# Side chains at the interface of a minibinder and an Asp23/Gls24 protein

The target is an Asp23/Gls24 family envelope stress response protein from Corynebacterium.

Target sequence: MAATQAPQLEVADARSIASKVKDVHGVAGLHSGRFGEVALLYPGERISGLRRVSGAGELHIEIHITADFSAGMNLHDLASDIRDVAQKACSIDLGRVDVIFSDATDSSTSTQ

Starting minibinder: SDEELAKRLAREYQAELEAAGKSAFNQKDMKELTRRLAKAGIPKSVVERFAEKIGGPHDRFSFRLVKKFIKFLFANQ

All structures and binding outcomes here are computed predictions, not measurements.

## Helix 4 and strand 1

The first mutant carries K71D, in the binder's helix 4, where the lysine has no lasting contact with the target. In this variant, the predicted interaction is preserved. The aspartate makes no lasting contact either, although binder K53 now rests against target L75. Position 71 probably tolerates the charge reversal because it lies outside the interface. The starting design remains the reference, the best design so far, on which each new mutant is built and against which it is judged.

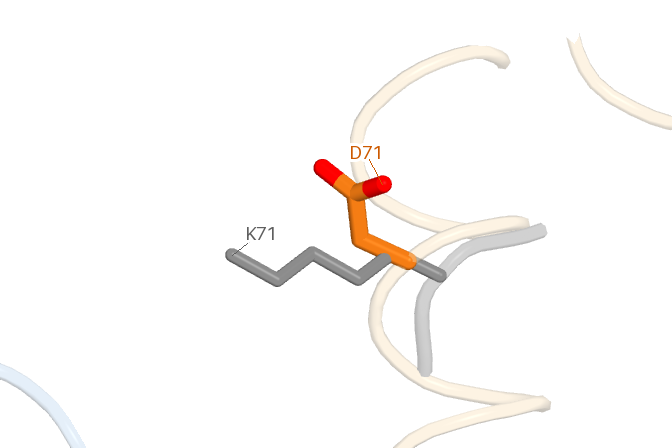
K71D, with no target residue near enough to draw; close-ups show the old side chain in gray, the new one in orange and any target residues in blue. Only one of the repeated predictions is pictured each time, with dashes for its possible hydrogen bonds; the text goes by what most predictions agree on, which may be fewer bonds.

F61V shrinks a residue in the binder's strand 1 whose ring lies against target L75 and F101. The change is predicted to make the binder more potent at binding. Valine keeps only the L75 contact, but binder E52 gains a backbone hydrogen bond with target L75, and binder K53 settles against target F69 and L75. Binder K68 stops packing against target A104. The benefit may come from this resettling more than from the valine itself. F61V is carried forward.

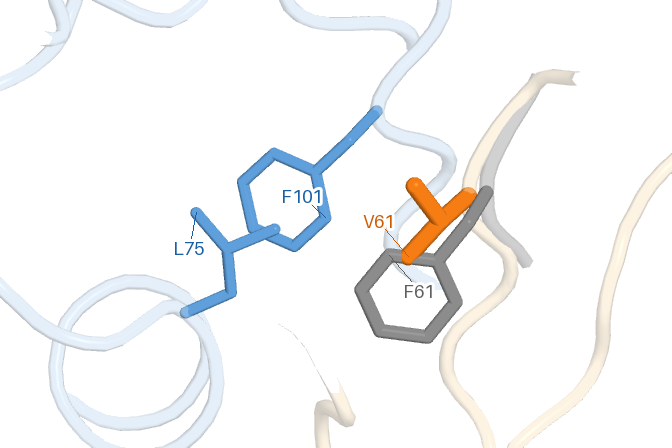
F61V beside target L75 and F101.

Next door, R60M replaces an arginine that forms a salt bridge with target E62, leans on I100 and pairs its backbone with V99 and F101. This variant is expected to bind less tightly than the reference. Methionine keeps the backbone bonds and the packing but has no charge to offer target E62, which plausibly accounts for the decline. The binder keeps R60.

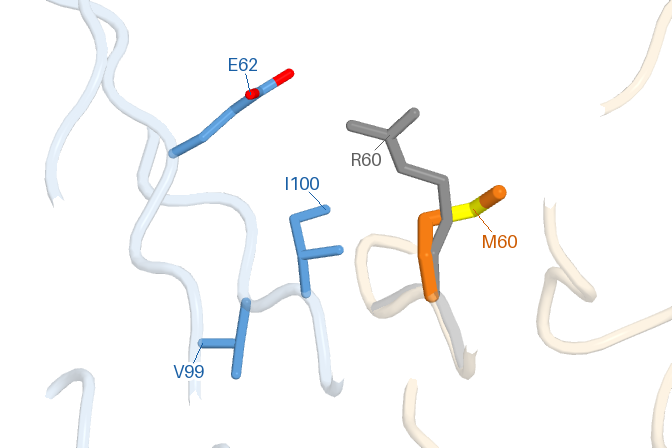
R60M with target E62, V99 and I100.

## The helices on either side of the strand

K53Q and D59T come together. In the binder's helix 3, K53 touches target F69 and L75, while D59 in strand 1 forms a salt bridge with target R83. The model suggests that the pair leaves affinity higher than before.

Binder Q53 lies against target M73 and L75 and hydrogen-bonds to their backbone, while T59 hydrogen-bonds to target R83 and touches F101. Binder H58 adds contacts with target R83, D98 and V99, though binder E52 loses its backbone bond. A neutral amide is a natural partner for exposed backbone, and threonine offers both a hydroxyl and a methyl group, but this mutant cannot divide the credit. Both changes enter the reference.

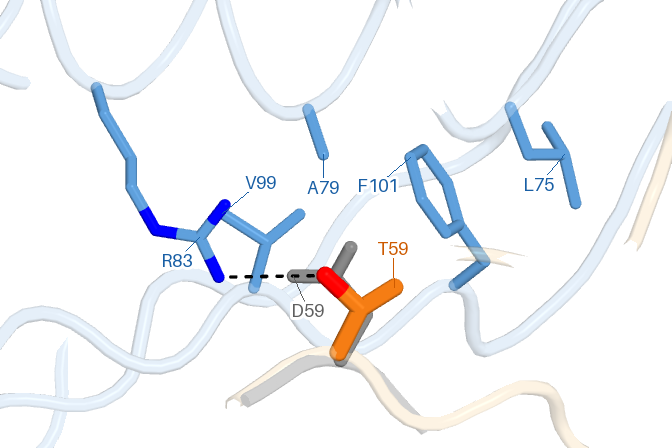
D59T among target L75, A79, R83, V99 and F101.

F69L alters a helix 4 residue that happens to rest on the target's own F69. Here the change raises predicted binding. Leucine keeps that contact, while binder V61 and L65 lose their packing with target L75. A smaller, more flexible hydrophobic side chain may fit the target's ring better, but the contacts alone do not explain the gain. F69L is kept.

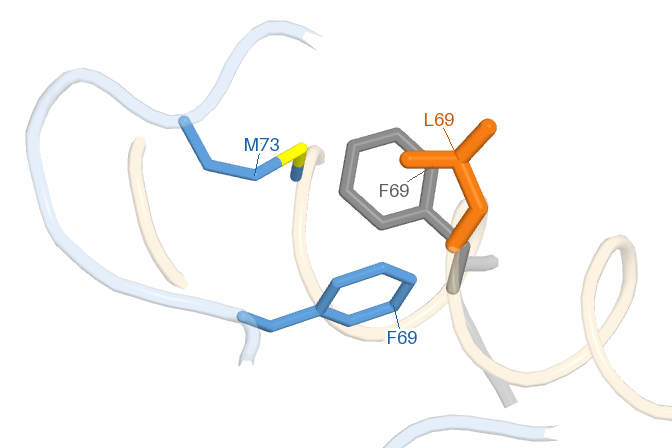
The binder's F69L next to target F69 and M73.

One helical turn away, L65K replaces a leucine nestled among target F69, F101, D103 and A104. Introduce it and what you get is a large decline in predicted binding. The binder can no longer be placed on the target with confidence, so there are no new contacts to interpret. The likely cause is the cost of burying a charge between aromatic rings, even with target D103 nearby. The reference retains L65.

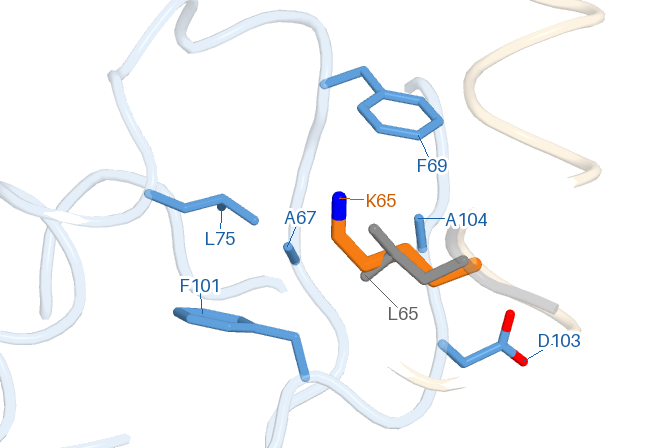
L65K surrounded by target A67, F69, L75, F101, D103 and A104.

## The loops and helix 3

The next mutant combines the loop changes I54S and S62K. Binder I54 only grazes target H76, while S62 pairs its backbone with target F101, touches S102 and hydrogen-bonds to that residue's backbone. In this variant, the modelled interaction is preserved.

Binder S54 finds no regular partner. K62 keeps the backbone pairing and lies along target I100 and S102, without the serine's hydrogen bond to S102. Elsewhere, the backbone of binder P57 bonds to target R83, and binder H58 leaves target D98. Either both positions are tolerant or the effects cancel. Neither change is kept.

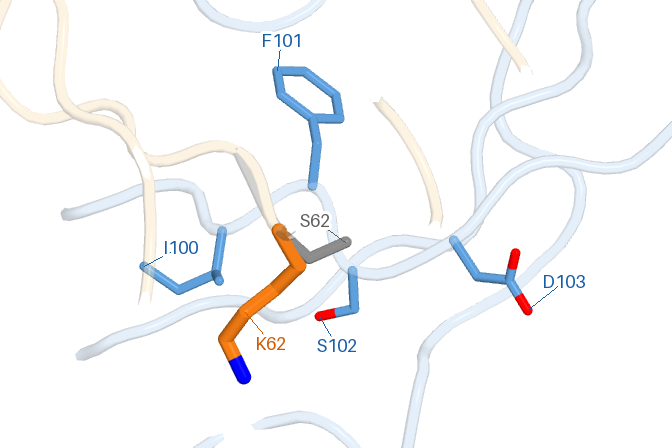
S62K alongside target I100, F101, S102 and D103.

Q53N shortens the helix 3 amide that, in the current reference, touches target L75 and hydrogen-bonds to its backbone. The change is predicted to leave the binder about equally potent at binding. Asparagine packs with target M73 and L75 and bonds to the backbone of both, while binder V61 and L65 regain contact with target L75. The shorter amide seems able to do the same job, and the reference stays as it is.

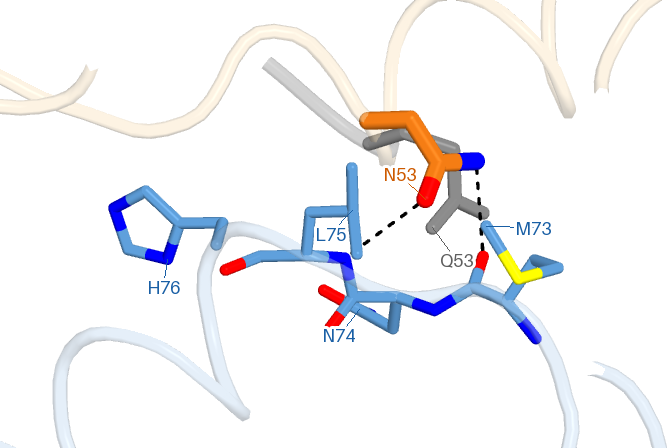
Q53N near target M73, N74, L75 and H76.

## Strand 1 and the hydrophobic patch

R60D is paired with F72Y. Binder R60 has its salt bridge to target E62, along with its strand pairing and packing, while F72 in helix 4 spreads over target F69, S70, M73 and D106. This variant is expected to bind less tightly than the reference.

Binder D60 keeps the backbone bonds and the contact with target I100 but loses the salt bridge, and Y72 reaches only target F69 and D106. An acid near target E62 and D98 may be repelled, and the tyrosine's reduced packing may also cost something. Either change could be responsible, and both are dropped.

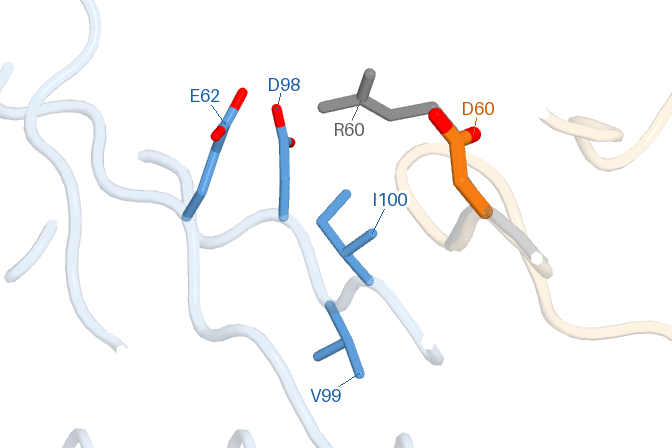
R60D with target E62, D98, V99 and I100.

V61Y puts a ring back on strand 1, where the valine by now only brushes target F101. The model suggests that this leaves affinity higher than before. Tyrosine sits against target L75 and F101, and binder Q53 gains a backbone hydrogen bond with target H76.

The ring probably restores packing that valine no longer supplies. Size cannot be the whole story, since valine outranks phenylalanine in the starting design; the best fit may depend on the surrounding residues or on tyrosine's hydroxyl. V61Y joins the reference.

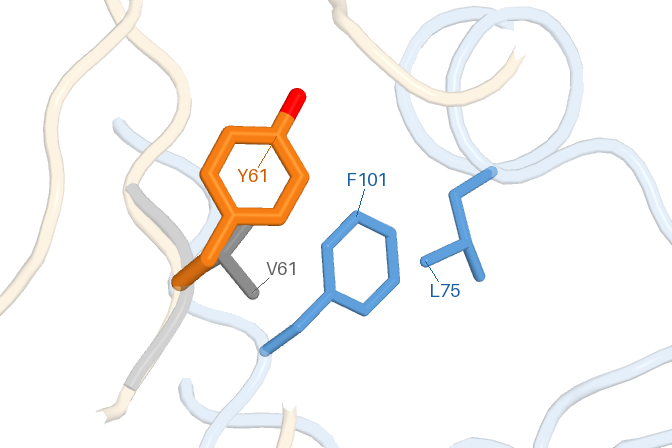
V61Y beside target L75 and F101.

## Polar contacts along helix 3 and the strand

Q53I swaps in a branched hydrocarbon for the glutamine, which touches target L75, bonds to its backbone and shares a backbone bond with H76. Here the change lowers predicted binding. Isoleucine keeps the packing and the bond to target H76, but its side chain cannot hydrogen-bond to L75. Binder F72 also loses touch with target M73. Given that asparagine is tolerated, the amide's hydrogen bonding appears to matter. The binder keeps Q53.

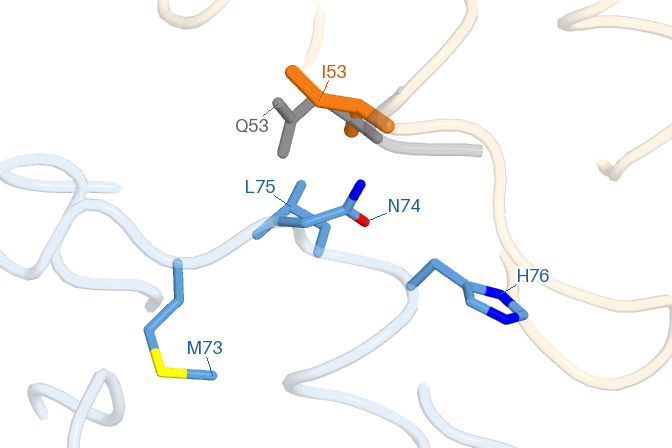
Q53I near target M73, N74, L75 and H76.

H58M sits in the loop before strand 1. The histidine lies against target R96 and D98, hydrogen-bonds to R96, and uses its backbone to bond with target R83 and V99. Introduce methionine and you get no real shift in predicted binding. It retains only the packing on target R96 and the backbone bond with V99, which suggests that the histidine's other contacts add little net benefit. The change is not carried forward.

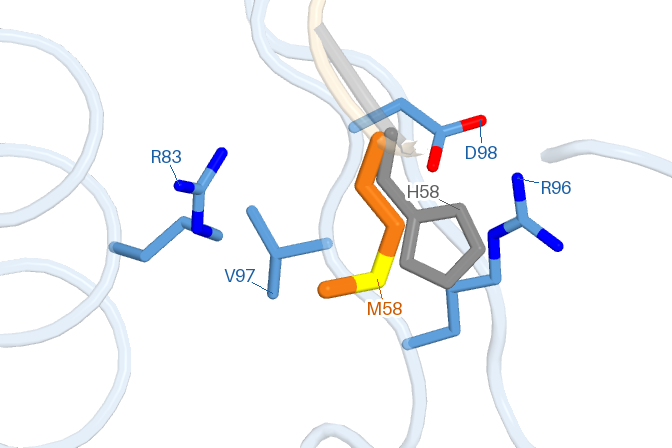
H58M with target R83, R96, V97 and D98.

R60W replaces an arginine that now forms salt bridges with target E62 and D98, besides touching I100 and pairing with the V99 and F101 backbone. In this variant, the computed interaction is preserved. Tryptophan loses the salt bridges and keeps the rest.

Methionine keeps the same contacts yet fares worse, so the contacts do not explain the difference. The broad ring may cover target I100 well enough to offset the lost charge, or this later reference may depend on that charge less. R60 stays.

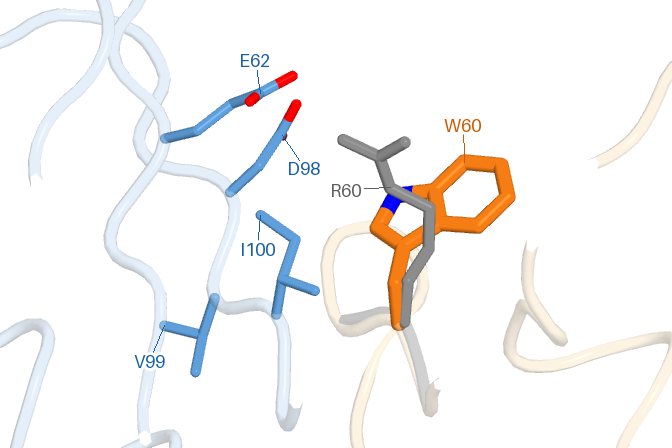
R60W with target E62, D98, V99 and I100.

Q53Y and L69I alter helices 3 and 4 at once. Binder Q53 engages target L75 and H76, and binder L69 rests on target F69. Together, the changes are predicted to make the binder far less potent at binding.

Binder Y53 touches target F69 and L75 but makes none of the glutamine's hydrogen bonds. I69 still meets target F69, while binder F72 loses target M73 and D106. Lost hydrogen bonds and crowding around the target's ring could both contribute, though the changes cannot be judged separately. Neither is kept.

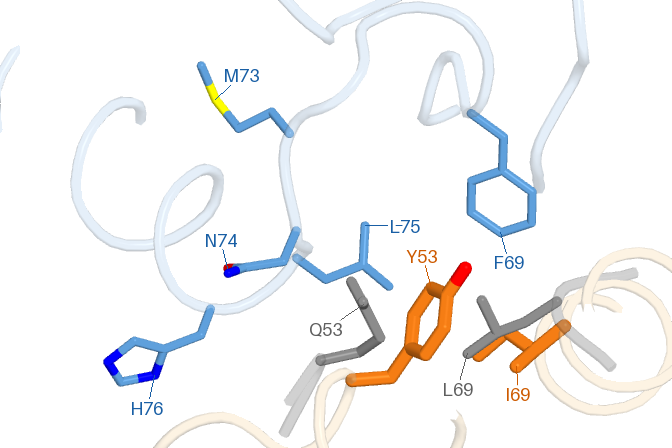
Q53Y and L69I among target F69, M73, N74, L75 and H76.

T59D returns the starting residue to strand 1, where threonine hydrogen-bonds to target R83 and touches F101. This variant is expected to bind about as tightly as the reference. Aspartate gives up the packing and restores the salt bridge with target R83, apparently an even trade. This hints that K53Q supplies much of the gain in the earlier pair, although the surrounding design has since changed. The reference keeps T59.

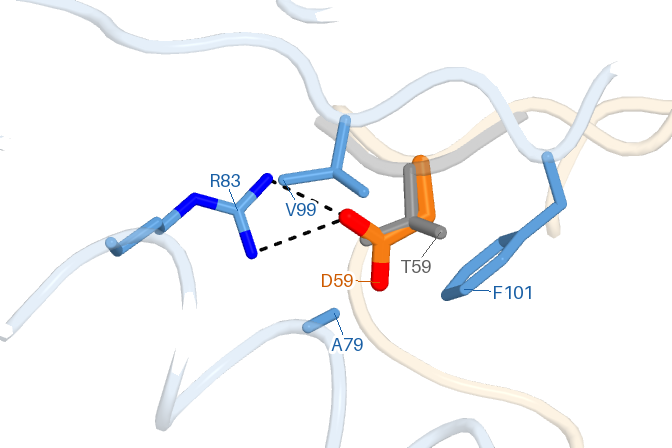
T59D beside target A79, R83, V99 and F101.

Q53N comes up again, now with binder Y61 in place and the glutamine bonded to the backbone of target L75 and H76. The model suggests that it leaves affinity about where it was. Asparagine lies against target N74 and L75 and keeps the hydrogen bond to L75. The H76 bond disappears, as does the contact between binder F72 and target M73. Isoleucine keeps the H76 bond and still falls behind, so the side-chain bond to target L75 looks the more important one. Q53 remains.

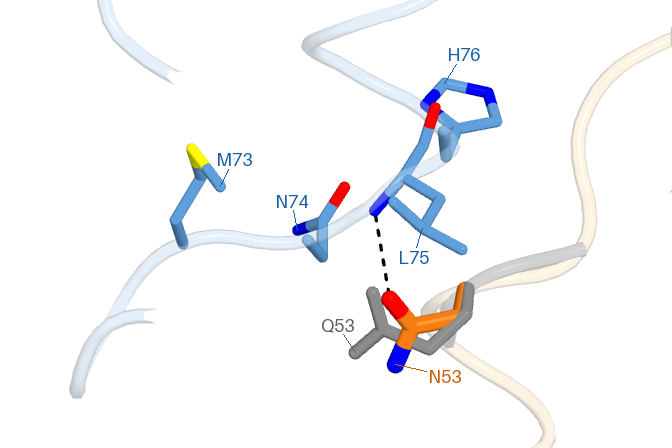
Q53N with target M73, N74, L75 and H76.

## The whole interface

The best design in the series differs from the start by K53Q, D59T, F61Y and F69L. It ranks far above the start in predicted binding, and its interface is modelled with confidence.

Its sequence: SDEELAKRLAREYQAELEAAGKSAFNQKDMKELTRRLAKAGIPKSVVERFAEQIGGPHTRYSFRLVKKLIKFLFANQ

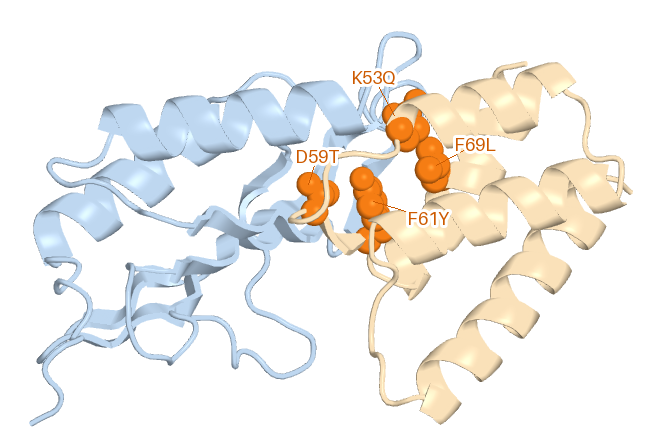
The final complex, with the target in pale blue, the binder in pale orange and the side chains that differ from the start as orange spheres.

The predictions favor a binder whose residues 58 to 62 pair backbone to backbone with target V99 and F101, while helix 4 lays hydrophobic side chains around target F69. On that helix they favor leucine at 65 and leucine over phenylalanine at 69. Binder F72 extends the patch and K68 forms a salt bridge with target D103, though neither is tested alone. In the final setting, tyrosine at binder position 61 is preferred to valine for covering target L75 and F101.

At binder position 53, the predictions favor an amide, glutamine or asparagine, that can hydrogen-bond to the backbone of target L75. Position 59 takes threonine or aspartate as a partner for target R83, and position 60 takes arginine or tryptophan over target I100. Binder positions 58 and 71, and possibly 54 and 62, leave room for variation.

The changes to avoid are lysine at binder position 65 above all, along with isoleucine at 53 and methionine at 60. The predictions also disfavor R60D combined with F72Y and, much more strongly, Q53Y combined with L69I.